The target was a DUF4437 domain-containing protein from an Acidimicrobiia bacterium.

Target sequence: MSRPVVMGINLDEVEWEPAETLWDDTGEAVPTGLLVKVLSVDDETGASTVLVKAPPGWTTDAPEVHSVLQEGFILEGTYHNGDEELRAPAYFCLPPGTVHGPARSEGHVVLSMLSGPLDITHVTHDG

Starting nanobody binder, numbered sequentially along the chain: EVQLVESGGGLVQAGGSLRLSCVASGIIVSTHTLAWYRQPPGNERDWVATIYRDSTFYADSVKGRFTVSRDNAKNTLYLQMNSLEPEDTATYYCWDQKTNIWGQGTLVTVSS

The two are predicted to dock like this:
Amino acid sequence: MSRPVVMGINLDEVEWEPAETLWDDTGEAVPTGLLVKVLSVDDETGASTVLVKAPPGWTTDAPEVHSVLQEGFILEGTYHNGDEELRAPAYFCLPPGTVHGPARSEGHVVLSMLSGPLDITHVTHDG
Amino acid sequence: EVQLVESGGGLVQAGGSLRLSCVASGIIVSTHTLAWYRQPPGNERDWVATIYRDSTFYADSVKGRFTVSRDNAKNTLYLQMNSLEPEDTATYYCWDQKTNIWGQGTLVTVSS
């Protein structure tokens, strides 16, 4: 059984930790300034459910794409995905290959669900 | 009405090359995010490549072998597939992110 049972979690009893503690193994730099609470991880597939907290003013420089499905539920605050403003409560679903960003936060907390390990695919121009 | 029409599929030996085309109508290819997906027989549809403005993105399984590009004058998206392997056998679909419209697909069969 690769995914542990979680009967329930009181989130105020889970500590925030730097996002790098979860995603440092990607071989790519994770965006700095993010905090996470890890709720559930599948150690065979890399799928996960985590809370992500971004401070006001947090941004990314460029659009990104992931090779895994990402769903999110904005629980607090306001987040911008390019021209899309997402005010809590809000939902998004980004299947593999969907271009999103650049991101900008006014301060937000999102429940993030990934179908596999997070990979950040940077701009590659091969033509 | 938005339409995407793929072509260029066929039978090719392992190690060979093919170029797929996706002719668009009802959208302007240069201003849209477009992608290729493929569905192997009996399997789910997998992402292959995405083009966004001047940037291209690729699934790990095709990096270095496949190139996505477009010809804005012909309003056409391309997928150049080199060093083909039997596991590349699939129906290949063109997809427009903004409209969520798919083409009908073109079959690529790679024989060993």
């Amino acid at each position: 059984m690769s995914r542990p049972v979680v009967m329930g979690i009181n989130l105020d009893e889970v500590e925030w930790e730097p996002a790098e503690t979860l995603w440092d193994d990607t071989g790519e730099a994770v965006p700095t300034g993010l905090l996470v609470k890890v709720l559930s991880v599948d150690d065979e597939t890399g799928a996960s459910t985590v809370l992500v907290k971004a401070p006001p003013g947090w941004t990314t420089d460029a659009p990104e794409v992931h090779s895994v499905l990402q769903e999110g539920f904005i629980l607090e605050g306001t987040y911008h995905n390019g021209d899309e403003e997402l005010r809590a409560p809000a939902y998004f679903c980004l299947p593999p290959g969907t271009v999103h960003g650049p991101a900008r936060s006014e301060g937000h907390v999102v429940l993030s669900m990934l179908s596999g390990p997070l990979d950040i695919t940077h701009v590659t121009h091969d033509g | 009405e938005v339409q995407l029409v793929e072509s260029g599929g066929g039978l090719v030996q392992a190690g060979g090359s093919l170029r797929l085309s996706c002719v668009a109508s009802g959208i302007i290819v240069s201003t849209h995010t477009l992608a290729w997906y493929r569905q192997p027989p009996g399997n789910e549809r997998d992402w292959v490549a995405t083009i966004y403005r001047d940037s291209t993105f690729y699934a790990d399984s095709v990096k270095g072998r496949f190139t996505v590009s477009r010809d804005n004058a012909k309003n056409t998206l391309y997928l150049q597939m080199n060093s083909l392997e039997p596991e590349d056998t699939a129906t290949y679909y063109c997809w427009d992110q903004k409209t969520n419209i798919w083409g009908q697909g073109t079959l690529v069969t790679v024989s060993s």

Every structure and binding outcome described here came from computation, not from experiment.

## Candidate 1: S55L/F57L

The mutations S55L/F57L, both in the binder's CDR2, were predicted to weaken binding sharply relative to the starting design. Phe57 had rested against the target's Val65, Thr121 and Val123, while Ser55 only grazed Val123 and Thr124. With two leucines, no reliable bound arrangement emerged. Losing the broad ring or crowding the serine's position could have been responsible, and the starting design remained the current lead.

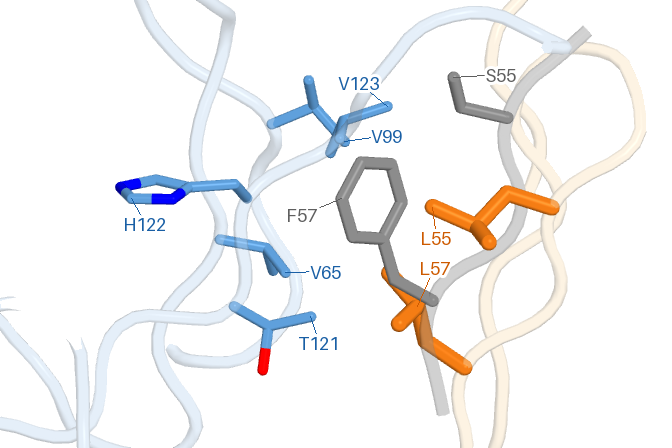
S55L/F57L near target Val65, Thr121 and Val123, with old side chains in gray, new ones in orange and target residues in blue. Dashes in these pictures mark polar contacts in a single prediction; the text goes by what most predictions agree on, which may be fewer bonds.

## Candidate 2: W95S

W95S, in CDR3, came out ahead in the prediction. The binder's Trp95 had only brushed the target's Thr98, and the serine made no lasting contact, while binder Phe57 gained a contact with target His122. Removing a bulky ring that contributed little may have let the binder settle more comfortably. This candidate became the current lead.

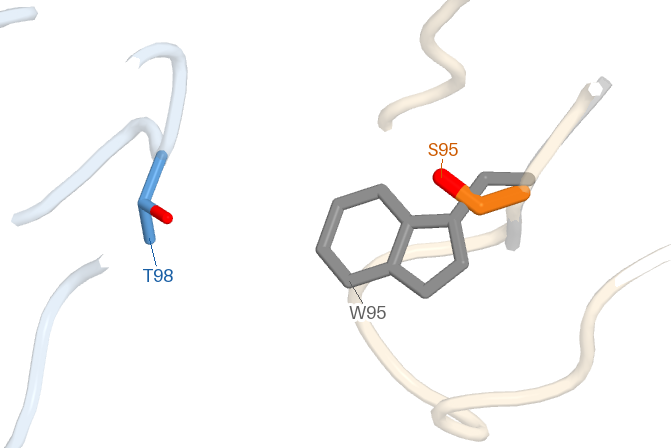
W95S beside target Thr98.

## Candidate 3: T33I/F57V

With T33I/F57V, predicted binding was improved. In CDR1, Ile33 lay against the target's Val99 as the threonine had, keeping a branch at the beta carbon while offering a wholly nonpolar surface. Binder Val57 retained target Val65 and Thr121 but gave up the phenylalanine's contacts with His122 and Val123. A large ring was apparently unnecessary there, although neither mutation could be credited alone. Both were carried forward.

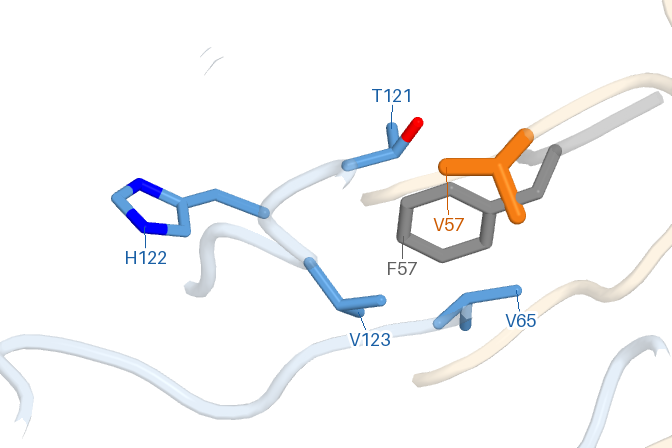
F57V with target Val65, Thr121, His122 and Val123.

## Candidate 4: Y52K/D54R

Y52K/D54R was expected to hurt binding badly. In the current lead, CDR2's Tyr52 leaned on the target's Val123, and Asp54 lay just within reach of target Asp126. An arginine near that acid might look attractive, but the candidate could not be placed on the target with confidence. Trading an aromatic ring for a flexible, charged lysine may have outweighed any benefit.

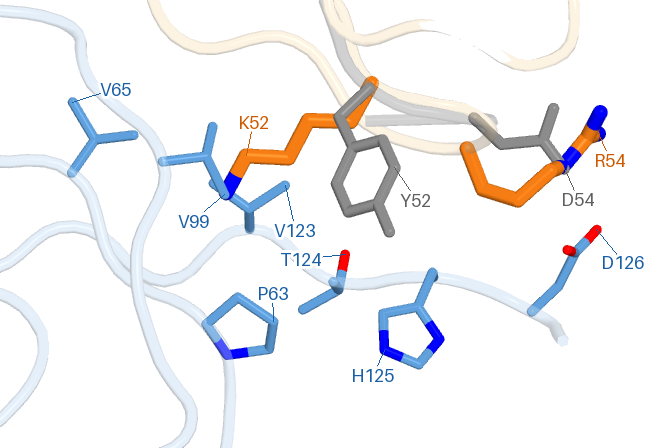
Y52K/D54R laid onto the earlier design's pose, near target Val123, His125 and Asp126.

## Candidate 5: I33L/S55Y

I33L/S55Y fell far behind the current lead in the prediction, and no dependable complex was found. Binder Ile33 had touched target Val99. Binder Ser55 by now sat against the target's Val123 and Thr124 and hydrogen-bonded to the Thr124 backbone. Tyrosine also has a hydroxyl, but carries it much farther out, so it probably could not reproduce that bond. The leucine may have contributed as well.

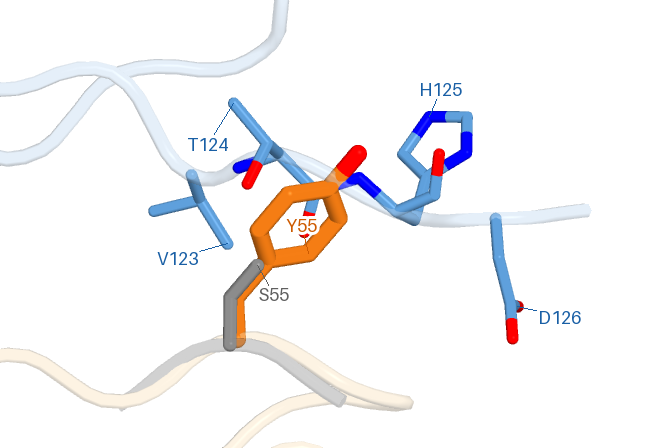
S55Y laid onto the earlier design's pose, beside target Val123 to Asp126.

## Candidate 6: R53Y/D54K

The CDR2 pair R53Y/D54K was predicted to strengthen binding. Tyr53 lay against the target's His125, as the arginine had. Where Asp54 had hardly reached target Asp126, Lys54 packed against it and formed a backbone-to-backbone hydrogen bond with His125. The binder's Tyr52 also gained contact with target Pro63 and His125, including a hydrogen bond to the histidine.

A ring suits a histidine neighbor, and replacing an acid near another acid may have relieved repulsion, though no salt bridge was seen. Both mutations entered the current lead.

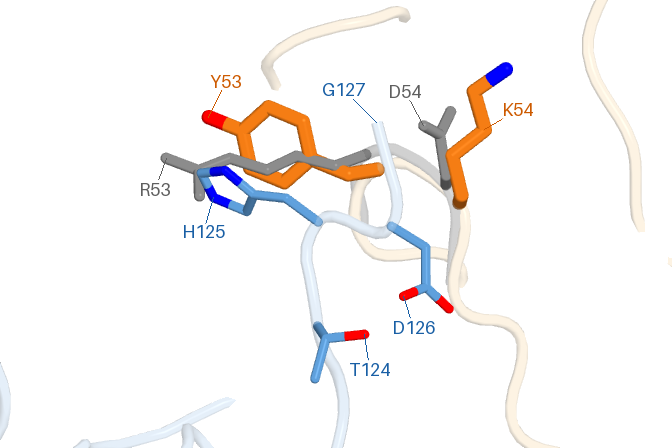
R53Y/D54K alongside target Thr124, His125, Asp126 and Gly127.

## Candidate 7: T50V/S55T

Predicted binding was greatly reduced by T50V/S55T. In CDR2, Thr50 had hydrogen-bonded to the backbone of target Gly97. Valine, similar in shape but lacking the hydroxyl, only skimmed Val65, Gly97 and Val99. Binder Thr55 preserved the serine's Val123 contact and its bond to the Thr124 backbone, and even added another hydrogen bond to Thr124.

Elsewhere, binder Trp47 lost target Val65, and binder Tyr52 lost Pro63 and Thr124. The missing hydroxyl at position 50 was a plausible cause, but the extra methyl at 55 could not be excluded.

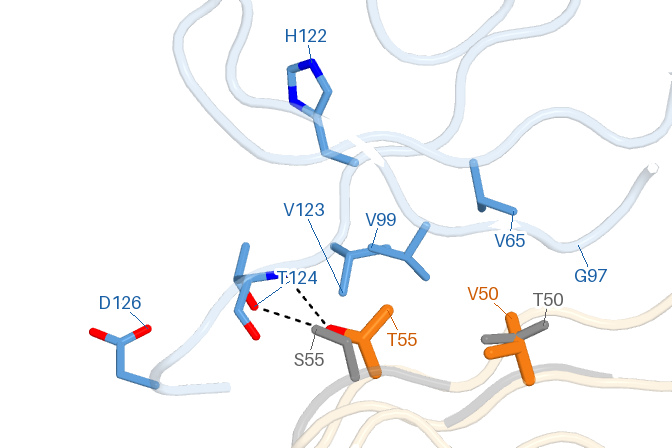
T50V/S55T among target Val65, Gly97, Val99, Val123 and Thr124.

## Candidate 8: Y53R/S55L

Y53R/S55L came out far behind in the prediction. The binder's Arg53 made only glancing contact with target Thr124, His125 and Asp126, in place of the tyrosine's packing on His125. Leu55 still met target Val123 but had no hydroxyl for the Thr124 backbone. Binder Trp47 again lost Val65, and Tyr52 lost Pro63 and Thr124, suggesting that the disturbance spread beyond the mutated residues.

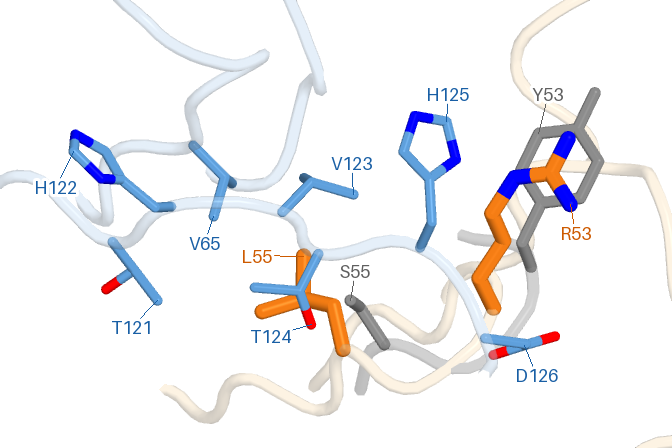
Y53R/S55L near target Val123, Thr124, His125 and Asp126.

## Candidate 9: T50I/V57G

T50I/V57G was predicted to weaken binding severely, leaving no trustworthy placement on the target. Isoleucine could not supply the hydrogen bond from binder Thr50 to target Gly97, and glycine removed the side chain that had covered target Val65 and Thr121. Either loss might have been enough, and glycine may also have made CDR2 more flexible.

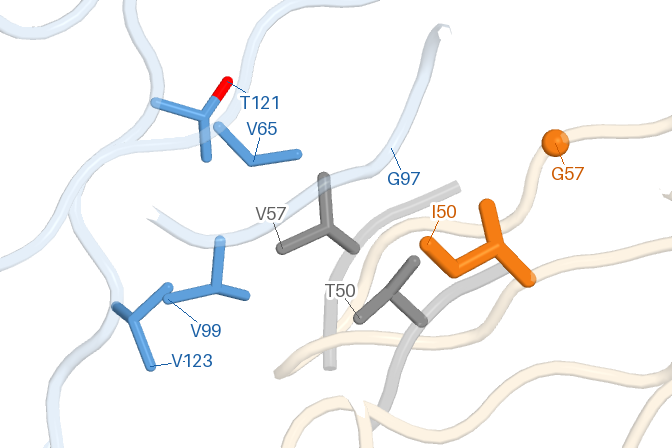
T50I/V57G near target Val65, Gly97 and Thr121.

## Candidate 10: Y52Q/Y53Q

For Y52Q/Y53Q, predicted binding dropped steeply. The binder's Tyr52 had spanned target Pro63, Val99, Val123, Thr124 and His125, whereas Gln52 kept only Val123. Gln53 scarcely reached His125, and binder Lys54 lost both its backbone bond to His125 and its contact with Asp126. Binder Val57 picked up Val123, evidently too little compensation. Glutamine can form hydrogen bonds, but the broad faces of the rings seemed to matter here.

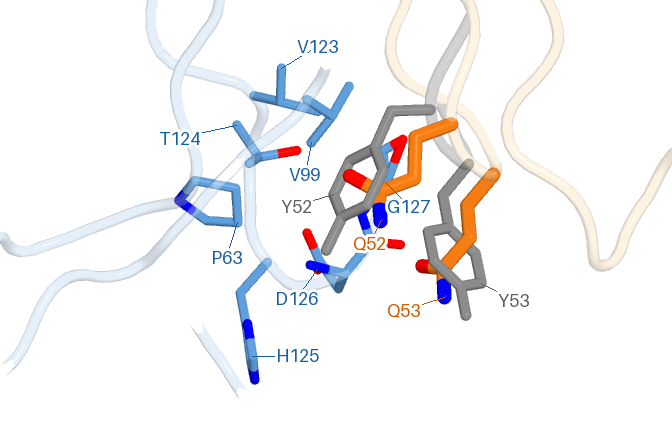
Y52Q/Y53Q with target Pro63, Val99, Val123, Thr124 and His125.

## Candidate 11: Y52V/Q97F

Y52V/Q97F was expected to hurt considerably, and its bound position was uncertain. In CDR3, Gln97 had lain against the target's Thr98 and Val99 and hydrogen-bonded to the Val99 backbone, which a phenylalanine side chain cannot do. Valine at binder position 52 was probably too short to match the tyrosine's reach. Both mutations removed hydrogen-bonding groups, so their effects could not be separated.

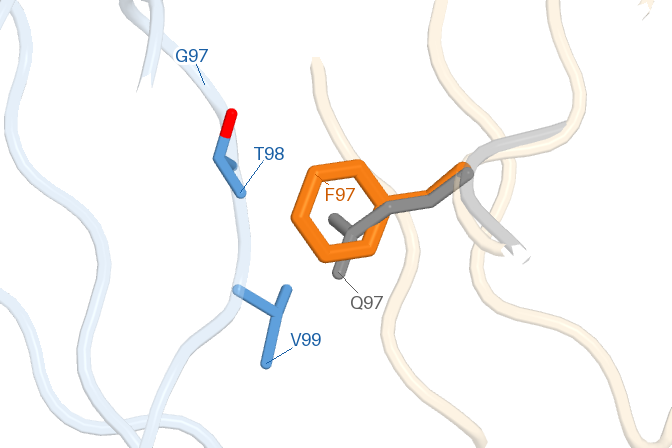
Q97F laid onto the earlier design's pose, beside target Gly97, Thr98 and Val99.

## Candidate 12: Y52R/Y53K

The prediction put Y52R/Y53K well below the current lead, with no convincing complex. Both binder tyrosines had contacted the target's His125, and Tyr52 also covered nonpolar Pro63, Val99 and Val123. Their replacements made three consecutive positive residues with Lys54. Despite the nearby target Asp126, this surface appeared to favor rings over additional charge.

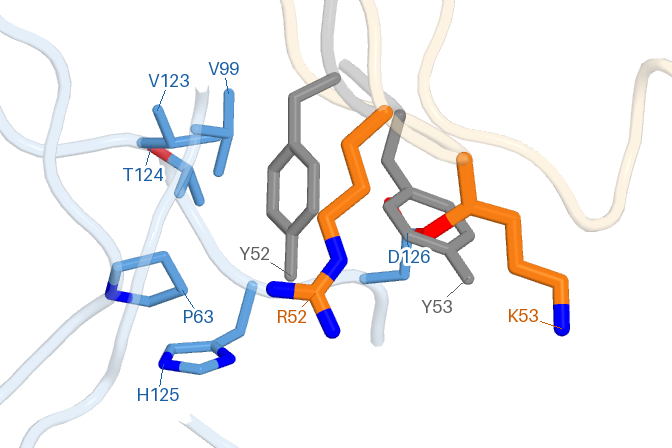
Y52R/Y53K near target Pro63, Val99, Val123, His125 and Asp126.

## Candidate 13: I33L

I33L alone caused a large fall in predicted binding. The binder's leucine still packed against target Val99, so the contacts did not explain the result. Threonine and isoleucine both branch at the beta carbon, while leucine branches one atom later, and that shape may have fitted less well. This mutation could also have accounted for the outcome of candidate 5.

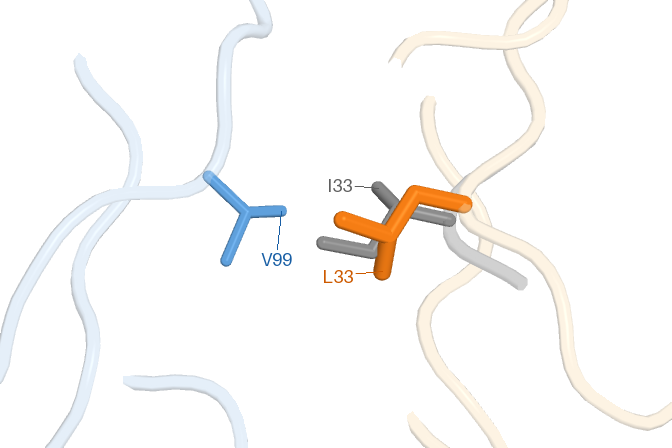
I33L beside target Val99.

## Candidate 14: Y53R

The single reversion Y53R was predicted to weaken binding substantially. Binder Arg53 kept contact with target His125, and binder Ser55 gained a hydrogen bond to Thr124, but the neighboring Tyr52 lost target Pro63, Val99 and Thr124. This isolated the value of Tyr53, at least with Lys54 present. Its ring may have helped position Tyr52, or the arginine may have been unfavorable next to the lysine.

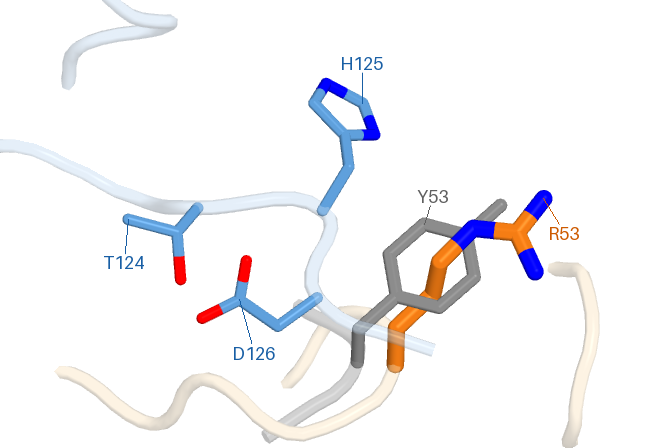
Y53R with target Thr124, His125 and Asp126.

## Candidate 15: V57L/Q97Y

With V57L/Q97Y, predicted binding was much reduced, and no credible arrangement on the target remained. Binder Val57 had fitted against target Val65 and Thr121, and binder Gln97 had bonded to the Val99 backbone. A rigid tyrosine probably could not imitate the glutamine's amide. Size alone was an unlikely objection to Leu57, since earlier leads had accommodated phenylalanine, though its shape might have mattered.

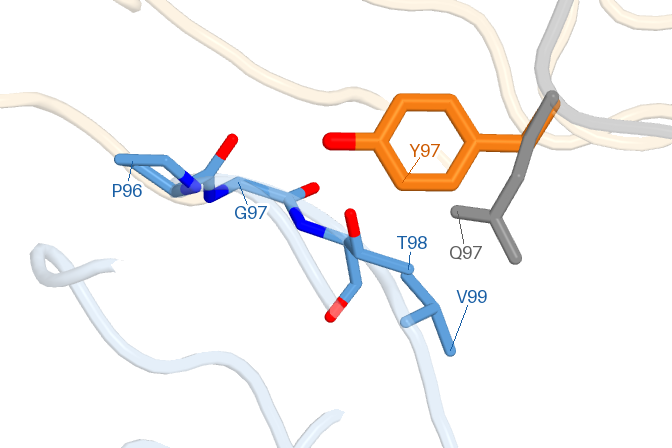
Q97Y laid onto the earlier design's pose, near target Pro96 to Val99.

## Candidate 16: T50Y

T50Y came out a long way behind in the prediction and could not be reliably positioned on the target. The binder's Thr50 had reached the backbone of target Gly97 with a short side chain. Tyrosine kept a hydroxyl but moved it to the end of a bulky ring. Together with the valine and isoleucine candidates, this suggested that the position needed both small size and a well-placed hydroxyl.

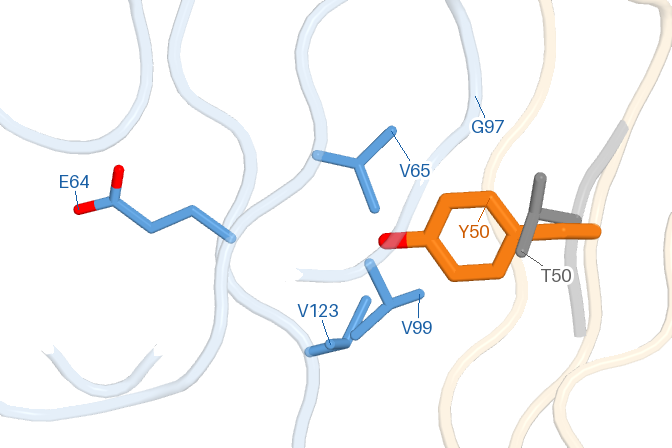
T50Y laid onto the earlier design's pose, near target Val65, Gly97 and Val99.

## The resulting design and the target's preferences

Candidate 6 was the best design overall. It carried T33I/R53Y/D54K/F57V/W95S, had a confidently modelled interface and came out far ahead of the starting nanobody in predicted binding.

Final sequence: EVQLVESGGGLVQAGGSLRLSCVASGIIVSTHILAWYRQPPGNERDWVATIYYKSTVYADSVKGRFTVSRDNAKNTLYLQMNSLEPEDTATYYCSDQKTNIWGQGTLVTVSS

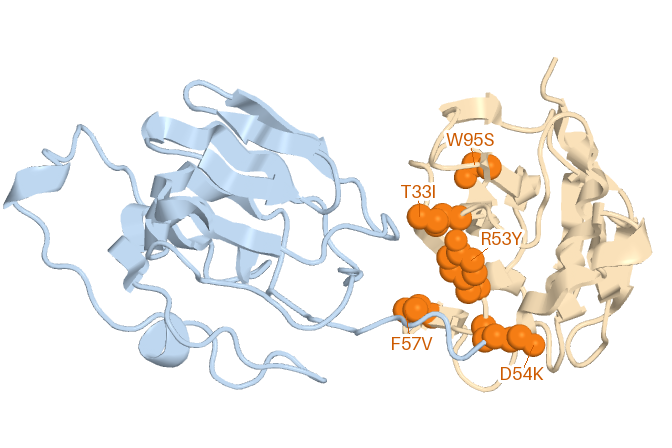
The whole final complex, with the target in pale blue, the binder in pale orange and side chains that differ from the start as orange spheres.

The predictions favored a binder that gripped the target's loops mainly through CDR2. Tyr52 made the widest set of contacts, linking target Pro63 and Val99 with Val123 to His125, and Tyr53 added a second ring against His125. Lys54 suited the position beside target Asp126, although its benefit was never isolated.

Exposed target backbone called for well-placed polar partners: binder Thr50 for Gly97, Ser55 for Thr124, Gln97 for Val99 and framework Tyr37 for Pro96. Compact, beta-branched side chains suited binder position 33, against target Val99, and position 57, against Val65 and Thr121. Framework Trp47, never mutated, covered target Val65, Ser67, Pro96 and Gly97, while binder position 95 did better with serine than with tryptophan.

The clearest mutations to avoid, each predicted to hurt on its own, were I33L, T50Y and Y53R. On the weaker evidence of paired mutations, the predictions also disfavored replacing Tyr52, removing the hydroxyl at 50, enlarging Ser55, placing leucine or glycine at 57, and exchanging Gln97 for an aromatic ring.